The binder covers a surface of the DUF123 domain-containing protein from Thermotogae made of an exposed strand edge and a neighbouring helix, whose hydrophobic face ends in arginines. Computation, not measurement, supplies every structure here and every verdict on whether binding rises, falls or holds.

Target: MNKGSYLLILELEDTVVHTAGSKWELSAGYYVYVGSAMGTLTGRLKRHLESKDTTHWHIDHLRPENNMVAAILIPSGRRIEEQLSNFLSSVAEPVRGFGCSDCNAQSNLYRVDQSVLQKVLVQILNMRREDS

Starting 74-residue minibinder: MKKRNIVTYDISDDLDIEIEKVKGGKIKSLTINLDDDEIEIIIGSWSKPYFSVEEDGDSLIITFLNVTLEFKKR

Structure prediction before any mutation:
């Protein structure tokens, strides 16, 4: 069983997301969504990439089946998703309140550019080397 | 049966990189193996980002989304 953390990298055009309780206006650009899988990472990714008639998660409104340019899968039982969210908050602008009904971070979704993406990738590799 | 097109680059004693390609040579995924840990990067199949892998001297250069990673071989 490969549970762990993952990042979805999305390329979006100008988008407005409406849910029952929230509205987000997203400028065109790259976005990183931070998630975790209690089952398997590959199963969770497959769920995100399926064409869906309904939207159950905030991320479903962003149509990752059409807009995902890459996914980063990080198998581990460690608390890397919290460390990743903390790091992203330090280097990127959060989409406040997106996707985080039970998380400690301000958001699961962050607007990024290419320099931030490089920092994120380097940070993930550094976190694996620490073996903590 | 399934046929996986995987090329492995040995970077150092504790680091190797596997590139999986689909039929036609397009890169499907990248796996970074660091000791017993791994990170898998899966590329969107219809995405327009450039993805390339190139050996340059004693380095492996991986580029996607205008992000460049360099792994120096030892």
């Amino acid at each position: 069983m490969n549970k762990g953390s993952y990042l979805l990298i999305l390329e979006l055009e100008d988008t407005v997301v409406h849910t029952a309780g929230s509205k987000w206006e997203l400028s065109a650009g790259y976005y990183v969504y931070v998630g975790s899988a209690m089952g398997t990472l590959t199963g969770r990714l497959k769920r995100h990439l399926e064409s869906k008639d309904t939207t159950h998660w905030h991320i479903d409104h962003l149509r990752p089946e059409n807009n995902m340019v890459a996914a980063i899968l990080i198998p581990s039982g460690r608390r890397i998703e919290e460390q990743l969210s903390n790091f992203l908050s330090s280097v990127a602008e959060p989409v406040r309140g997106f996707g985080c009904s039970d998380c400690n971070a301000q958001s699961n979704l962050y607007r990024v550019d290419q320099s931030v993406l490089q920092k994120v990738l380097v940070q993930i590799l550094n976190m694996r080397r620490e073996d903590s | 049966m399934k046929k996986r097109n995987i090329v492995t680059y040995d970077i150092s004693d504790d680091l190797d990189i596997e590139i999986e390609k689909v039929k036609g040579g397009k890169i499907k995924s990248l796996t970074i193996n660091l000791d017993d840990d791994e990170i898998e990067i899966i590329i969107g199949s219809w995405s327009k980002p450039y993805f390339s892998v190139e050996e340059d001297g004693d380095s492996l250069i991986i580029t996607f989304l205008n992000v460049t990673l360099e792994f120096k071989k030892r």

Mutations are always in the binder, and the residues they contact are the target's. Each candidate is built on the running best.

Problem: True or false: proline in place of Ile43 and arginine in place of Gly44 strengthen predicted binding. Ile43 grazes target Val69 and Ala70; Gly44 pairs backbones with Val69.

Solution: True, and both carry forward. Arg44 keeps the pairing, lies against target Met68 and Val69, and hydrogen-bonds to Glu65's backbone. That added grip may explain the gain, though proline could also stiffen the strand's end.

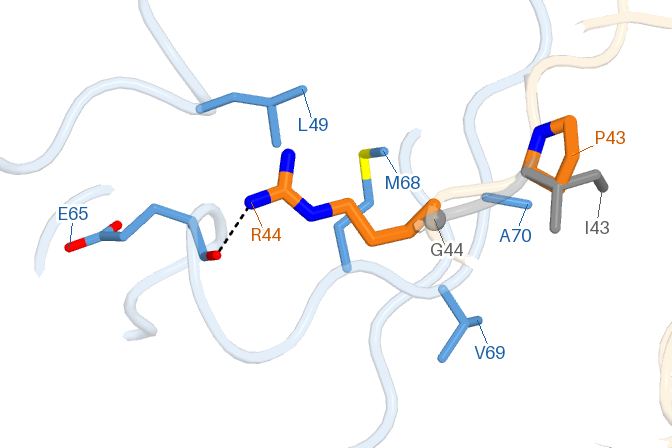
Proline in place of Ile43 and arginine in place of Gly44 near Glu65, Met68 and Val69, with old side chains gray, new ones orange and target residues blue. Throughout, dashed lines are the polar contacts of just the one model drawn; the description keeps to bonds found in a majority of the models.

Problem: Is a candidate with tryptophan in place of Ile42 and arginine in place of Pro43 stronger or weaker than the running best? Ile42 pairs with target Ala71 and touches Leu73; Pro43 skims Val69.

Solution: Weaker, by prediction. Trp42 keeps the pairing but trades Leu73 for target Leu49, while Arg43 makes little contact. A branched side chain may suit position 42 better.

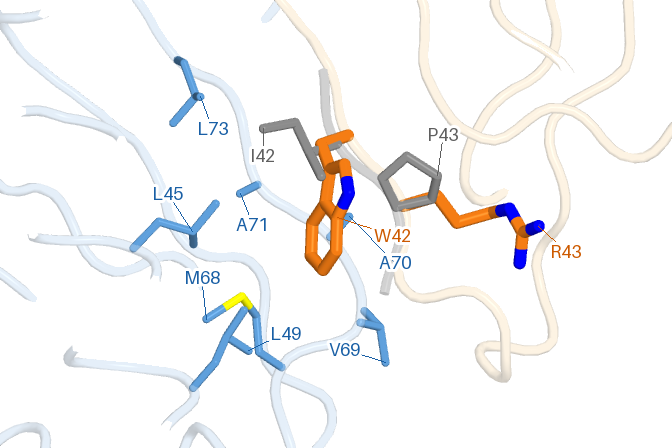
Tryptophan in place of Ile42 and arginine in place of Pro43, near target Leu49, Ala71 and Leu73.

Problem: Predict how isoleucine in place of Pro43 and serine in place of Arg44 shift affinity. Pro43 skims target Val69; Arg44 engages Glu65, Met68 and Val69.

Solution: Downward; predicted affinity drops. Ser44 hydrogen-bonds to the backbone of Met68 and Val69 but misses Glu65. Losing arginine's reach, proline's rigidity or both may be responsible.

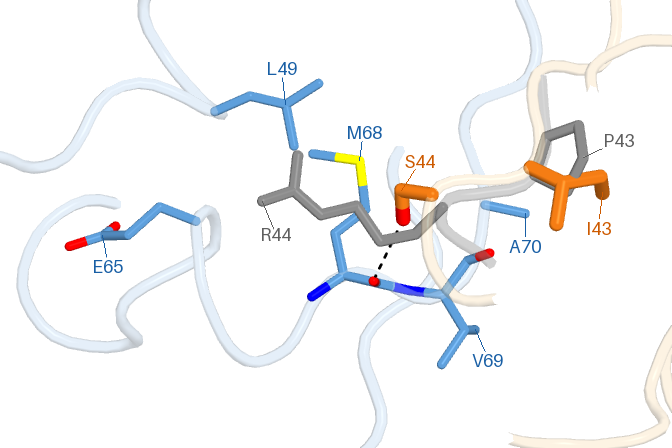
Isoleucine in place of Pro43 and serine in place of Arg44, near target Glu65, Met68 and Val69.

Problem: Imagine glutamine in place of Asp37 and valine in place of Ile39. Asp37 forms a salt bridge with target Arg128; Ile39 touches Ile124, Leu125 and Arg128. How would affinity compare?

Solution: Modelled affinity is higher, and both mutations stay. Gln37 hydrogen-bonds to Arg128 and reaches target Asp131 and Ser132; Val39 retains Ile124 and Arg128. Removing a negative charge near Asp131 plausibly helps.

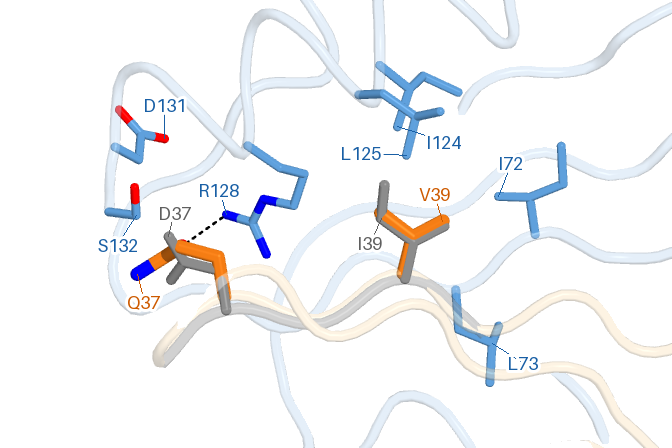
Glutamine in place of Asp37 and valine in place of Ile39, near target Ile124, Arg128 and Asp131.

Problem: Is it harmful or helpful to put proline in place of Asp35, asparagine in place of Gln37, tyrosine in place of Glu40 and glutamate in place of Arg44? Asp35 grazes target Ser132; the others hydrogen-bond to Arg128, Leu73 and Glu65, respectively.

Solution: Very harmful, the prediction says. Tyr40 gains packing against target Leu73 and Pro75, but Asn37 loses Asp131 and Ser132, and Glu44 loses Glu65. Both ends of the binder's strand may loosen.

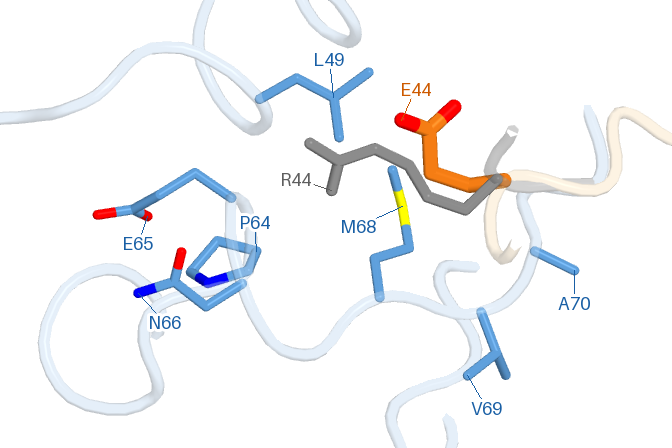
Glutamate in place of Arg44, near target Leu49, Glu65 and Met68.

Problem: Do glutamate in place of Gln37 and valine in place of Asn66 make the binder less effective? Gln37 hydrogen-bonds to target Arg128; Asn66 contacts Gln114.

Solution: Yes, predicted binding weakens. Val66 preserves the Gln114 contacts, and Glu37 forms a salt bridge with Arg128. Repulsion from target Asp131 may outweigh that bridge.

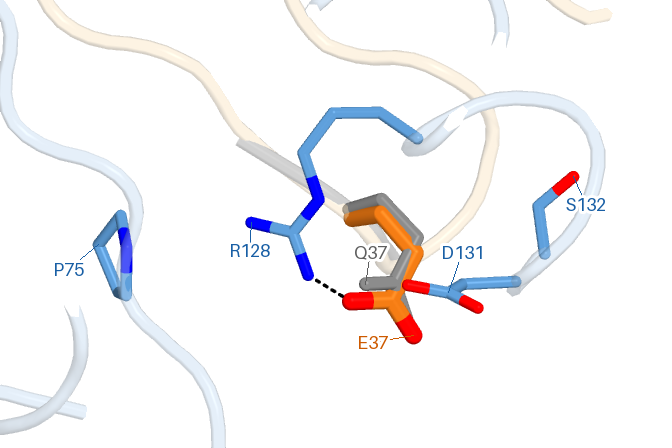
Glutamate in place of Gln37, near target Arg128 and Asp131.

Problem: True or false: binding strengthens with alanine in place of Asp36, glycine in place of Glu38, arginine in place of Val39 and alanine in place of Leu65. Asp36 grazes target Ser132, Glu38 touches Pro75, Val39 meets Ile124 and Arg128, and Leu65 covers Ile9, Val69 and Leu117.

Solution: False; predicted binding is far weaker. The candidate cannot be placed reliably, so its contacts are unknown. Lost hydrophobic packing and a positive charge beside Arg128 are plausible causes.

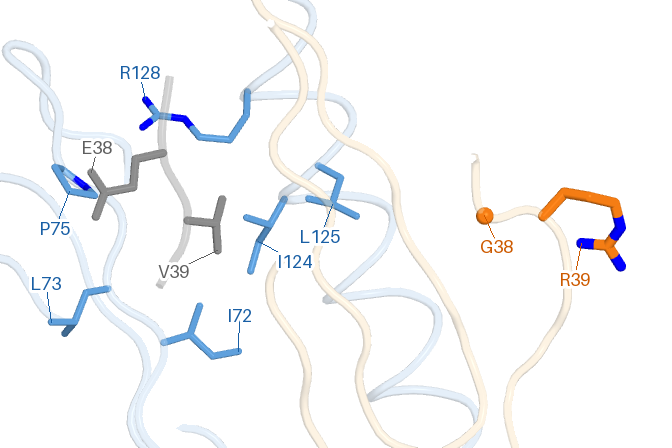
Glycine in place of Glu38 and arginine in place of Val39, overlaid on the earlier pose near target Pro75, Ile124 and Arg128.

Problem: Is binding stronger or weaker with arginine in place of Gln37, leucine in place of Glu38, glutamate in place of Thr68 and lysine in place of Leu69? The first pair hydrogen-bond to target Arg128; Thr68's backbone bonds to Gln118, which Leu69 brushes.

Solution: Much weaker, as modelled. Arg37 still contacts Arg128, but Leu38 loses its hydrogen bond, positions 68 and 69 disengage, and binder Phe71 leaves target Leu125. The new charges may pull this strand from the helix.

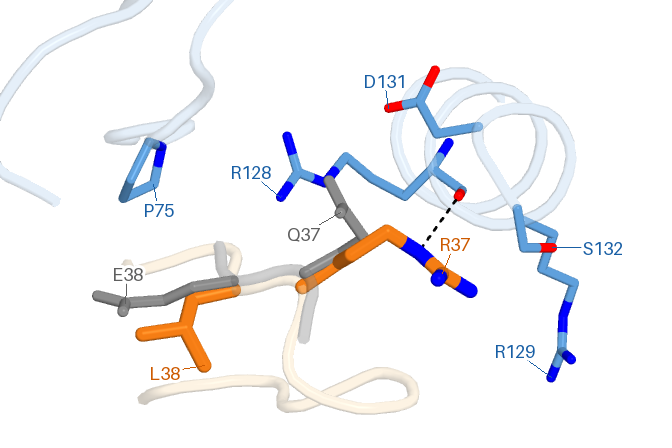
Arginine in place of Gln37 and leucine in place of Glu38, near target Pro75 and Arg128.

Problem: Which way do arginine in place of Glu38 and glycine in place of Glu40 shift affinity? Glu38 contacts target Pro75 and Arg128; Glu40 pairs with Leu73.

Solution: Downward, by prediction. Gly40 still pairs, but Arg38's backbone bond moves to target Arg129, and binder Leu34 loses both arginines. Glycine's flexibility may unsettle the strand.

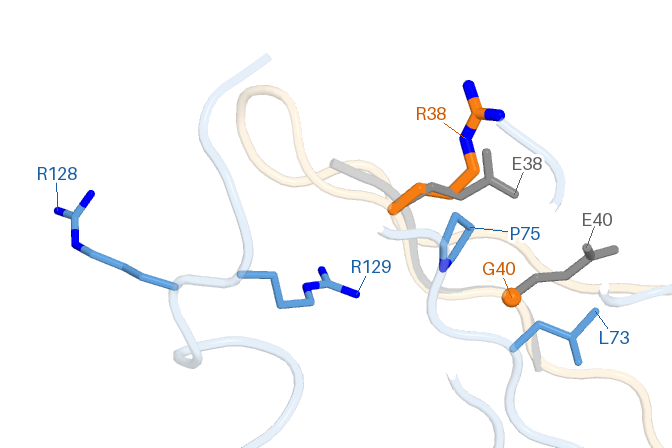
Arginine in place of Glu38 and glycine in place of Glu40, near target Leu73, Arg128 and Arg129.

Problem: Imagine leucine in place of Glu40, which pairs with target Leu73, and methionine in place of Ile41, which rests on Ile72. How would affinity compare?

Solution: Computed affinity is far lower. Leu40 adds packing against target Met1 and Leu73, but Met41 abandons Ile72. Flexible methionine probably fits there less snugly than branched isoleucine.

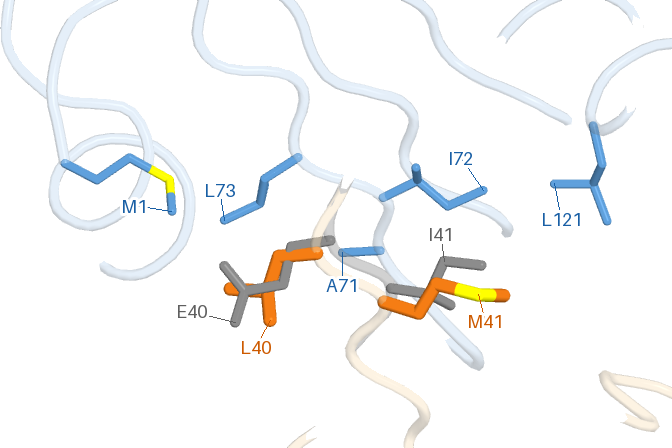
Leucine in place of Glu40 and methionine in place of Ile41, near target Ile72 and Leu73.

Problem: Are glutamate in place of Ile32 and leucine in place of Trp46 harmful or helpful? Ile32 touches target Leu125; Trp46 currently has no stable partner.

Solution: Strongly harmful in the prediction, which yields no trustworthy arrangement to inspect. Putting a charge against hydrophobic Leu125 is a likely cost, though Leu46 may contribute.

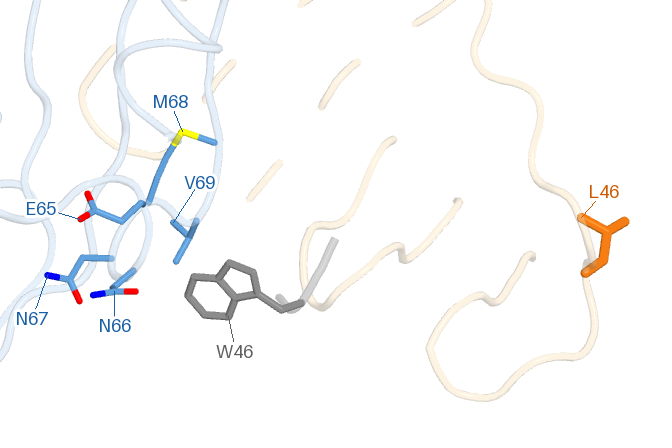
Leucine in place of Trp46, overlaid on the earlier pose near target Asn66, Asn67 and Met68.

Problem: Is the binder less effective with isoleucine in place of Glu40, alanine in place of Ser47, glutamine in place of Tyr50 and lysine in place of Thr68? The backbones of Glu40 and Thr68 bond to target Leu73 and Gln118, respectively; Ser47 lacks lasting contact, and Tyr50 brushes Glu11 and Tyr30.

Solution: No, it is predicted to be more effective, and all four carry forward. Both backbone bonds persist, Gln50 sits free, Ala47 meets target Val69, and binder Trp46 settles onto Met68 and Val69. Strand-favoring isoleucine and a better-seated loop may both help.

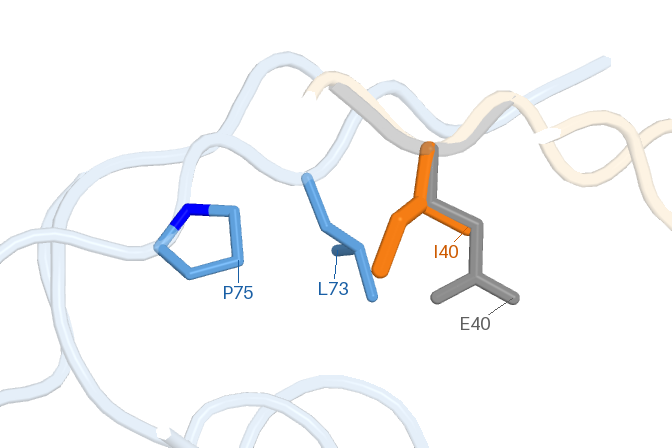
Isoleucine in place of Glu40, near target Leu73 and Pro75.

Problem: True or false: asparagine in place of Asp35 and histidine in place of Trp46 strengthen binding. Asp35 grazes target Ser132; Trp46 covers target Asn66 through Val69.

Solution: False; predicted binding is essentially unchanged, and the running best stands. His46 hydrogen-bonds to the backbone of target Asn66 and Met68, perhaps offsetting the lost packing.

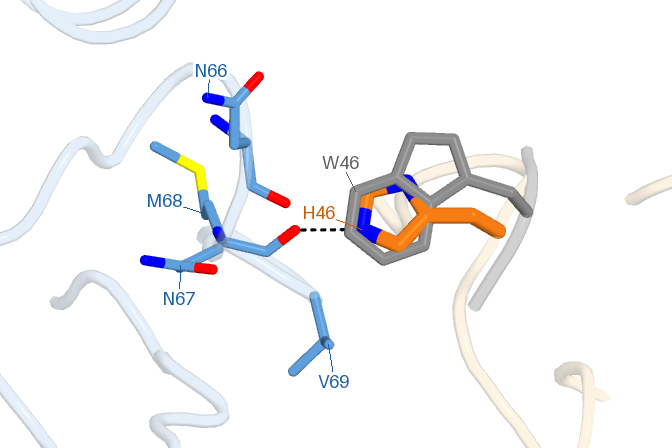
Histidine in place of Trp46, near target Asn66 and Met68.

Problem: Is a candidate with asparagine in place of Leu15 and arginine in place of Leu34 stronger or weaker? Leu15 skims target Arg129; Leu34 lies against Arg128 and Arg129.

Solution: Far weaker, by prediction. Arg34 bonds to target Leu125's backbone instead, and binder Gln37 and Glu38 lose their hydrogen bonds to Arg128. Repulsion among the arginines may be responsible, or losing two leucines may disturb the fold.

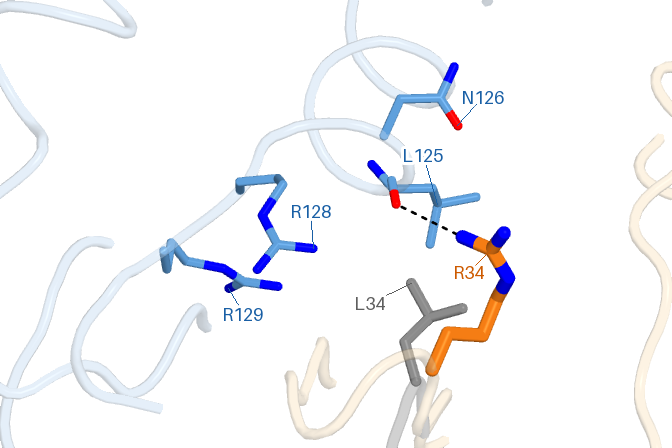
Arginine in place of Leu34, near target Leu125, Arg128 and Arg129.

Problem: Predict how methionine in place of Phe64 and glycine in place of Asn66 shift affinity. The originals touch target Leu121 and Gln114, respectively.

Solution: No shift is expected, and neither mutation is kept. Met64 still covers Leu121. Gly66 largely releases Gln114, but a new bond to it from binder Leu65's backbone may compensate.

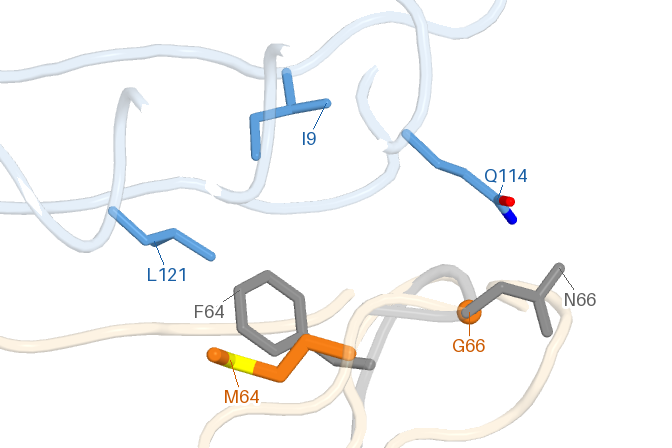
Methionine in place of Phe64 and glycine in place of Asn66, near target Gln114 and Leu121.

Problem: Imagine tyrosine in place of Ile41, which touches target Ile72, and phenylalanine in place of Ala47, which touches Val69. How would affinity compare?

Solution: Modelled affinity is much lower. The binder shifts: Tyr41 pairs with target Leu73, Phe47 covers Val69 and Ala70, and binder Ile32 leaves Leu125. The bulky rings seem to push the strand out of register.

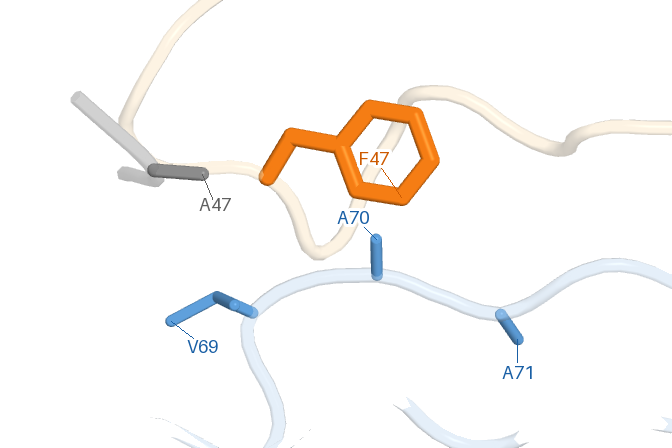
Phenylalanine in place of Ala47, near target Val69 and Ala70.

Problem: Are aspartate in place of Gln37 and leucine in place of Trp46 harmful or helpful? Gln37 contacts target Arg128, Asp131 and Ser132; Trp46 covers target Asn66 through Val69.

Solution: Harmful, as computed. Asp37 forms a salt bridge with Arg128 but leaves Asp131, and Leu46 finds no stable partner. Charge repulsion and lost loop packing may both count.

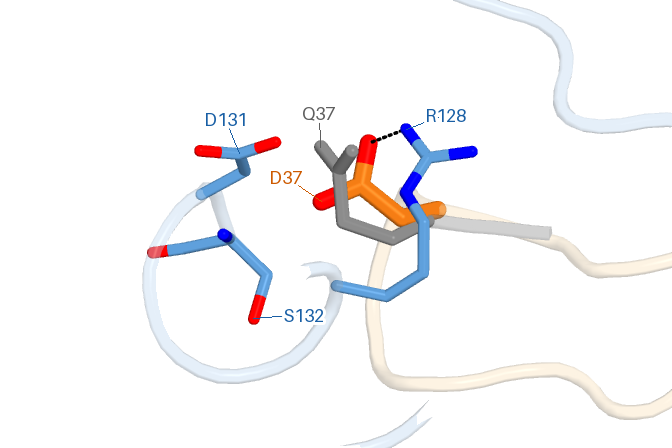
Aspartate in place of Gln37, near target Arg128, Asp131 and Ser132.

The best design overall carries Gln37, Val39, Ile40, Pro43, Arg44, Ala47, Gln50 and Lys68. Its interface is modelled confidently, and it is predicted to bind far better than the start.

Final sequence: MKKRNIVTYDISDDLDIEIEKVKGGKIKSLTINLDDQEVIIIPRSWAKPQFSVEEDGDSLIITFLNVKLEFKKR

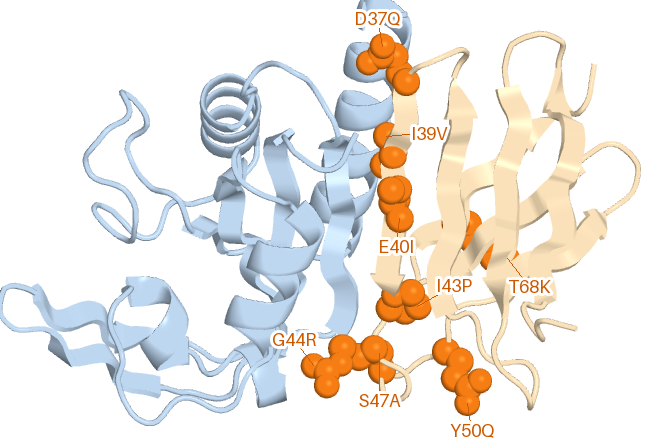
The final complex, with the target pale blue, the binder pale orange and side chains that differ from the start as orange spheres.

The predictions favor a binder whose backbone at positions 40, 42 and 44 pairs with target Leu73, Ala71 and Val69, with branched hydrophobic side chains at 39 through 42. They favor neutral glutamine at 37, beside target Arg128 and Asp131, and arginine at 44, reaching Glu65. In the following loop, tryptophan or histidine suits 46, and small alanine suits 47. Hydrophobic binder residues at 32, 34, 64, 65, 67, 69 and 71 cover the helix and adjoining sheet.

Since every candidate combines mutations, these individual preferences remain inferences. With that caution, the predictions argue against acids at 37, charges at 32, 34, 39 or 69, glycine within the pairing strand, and longer or bulkier side chains at 41 and 42.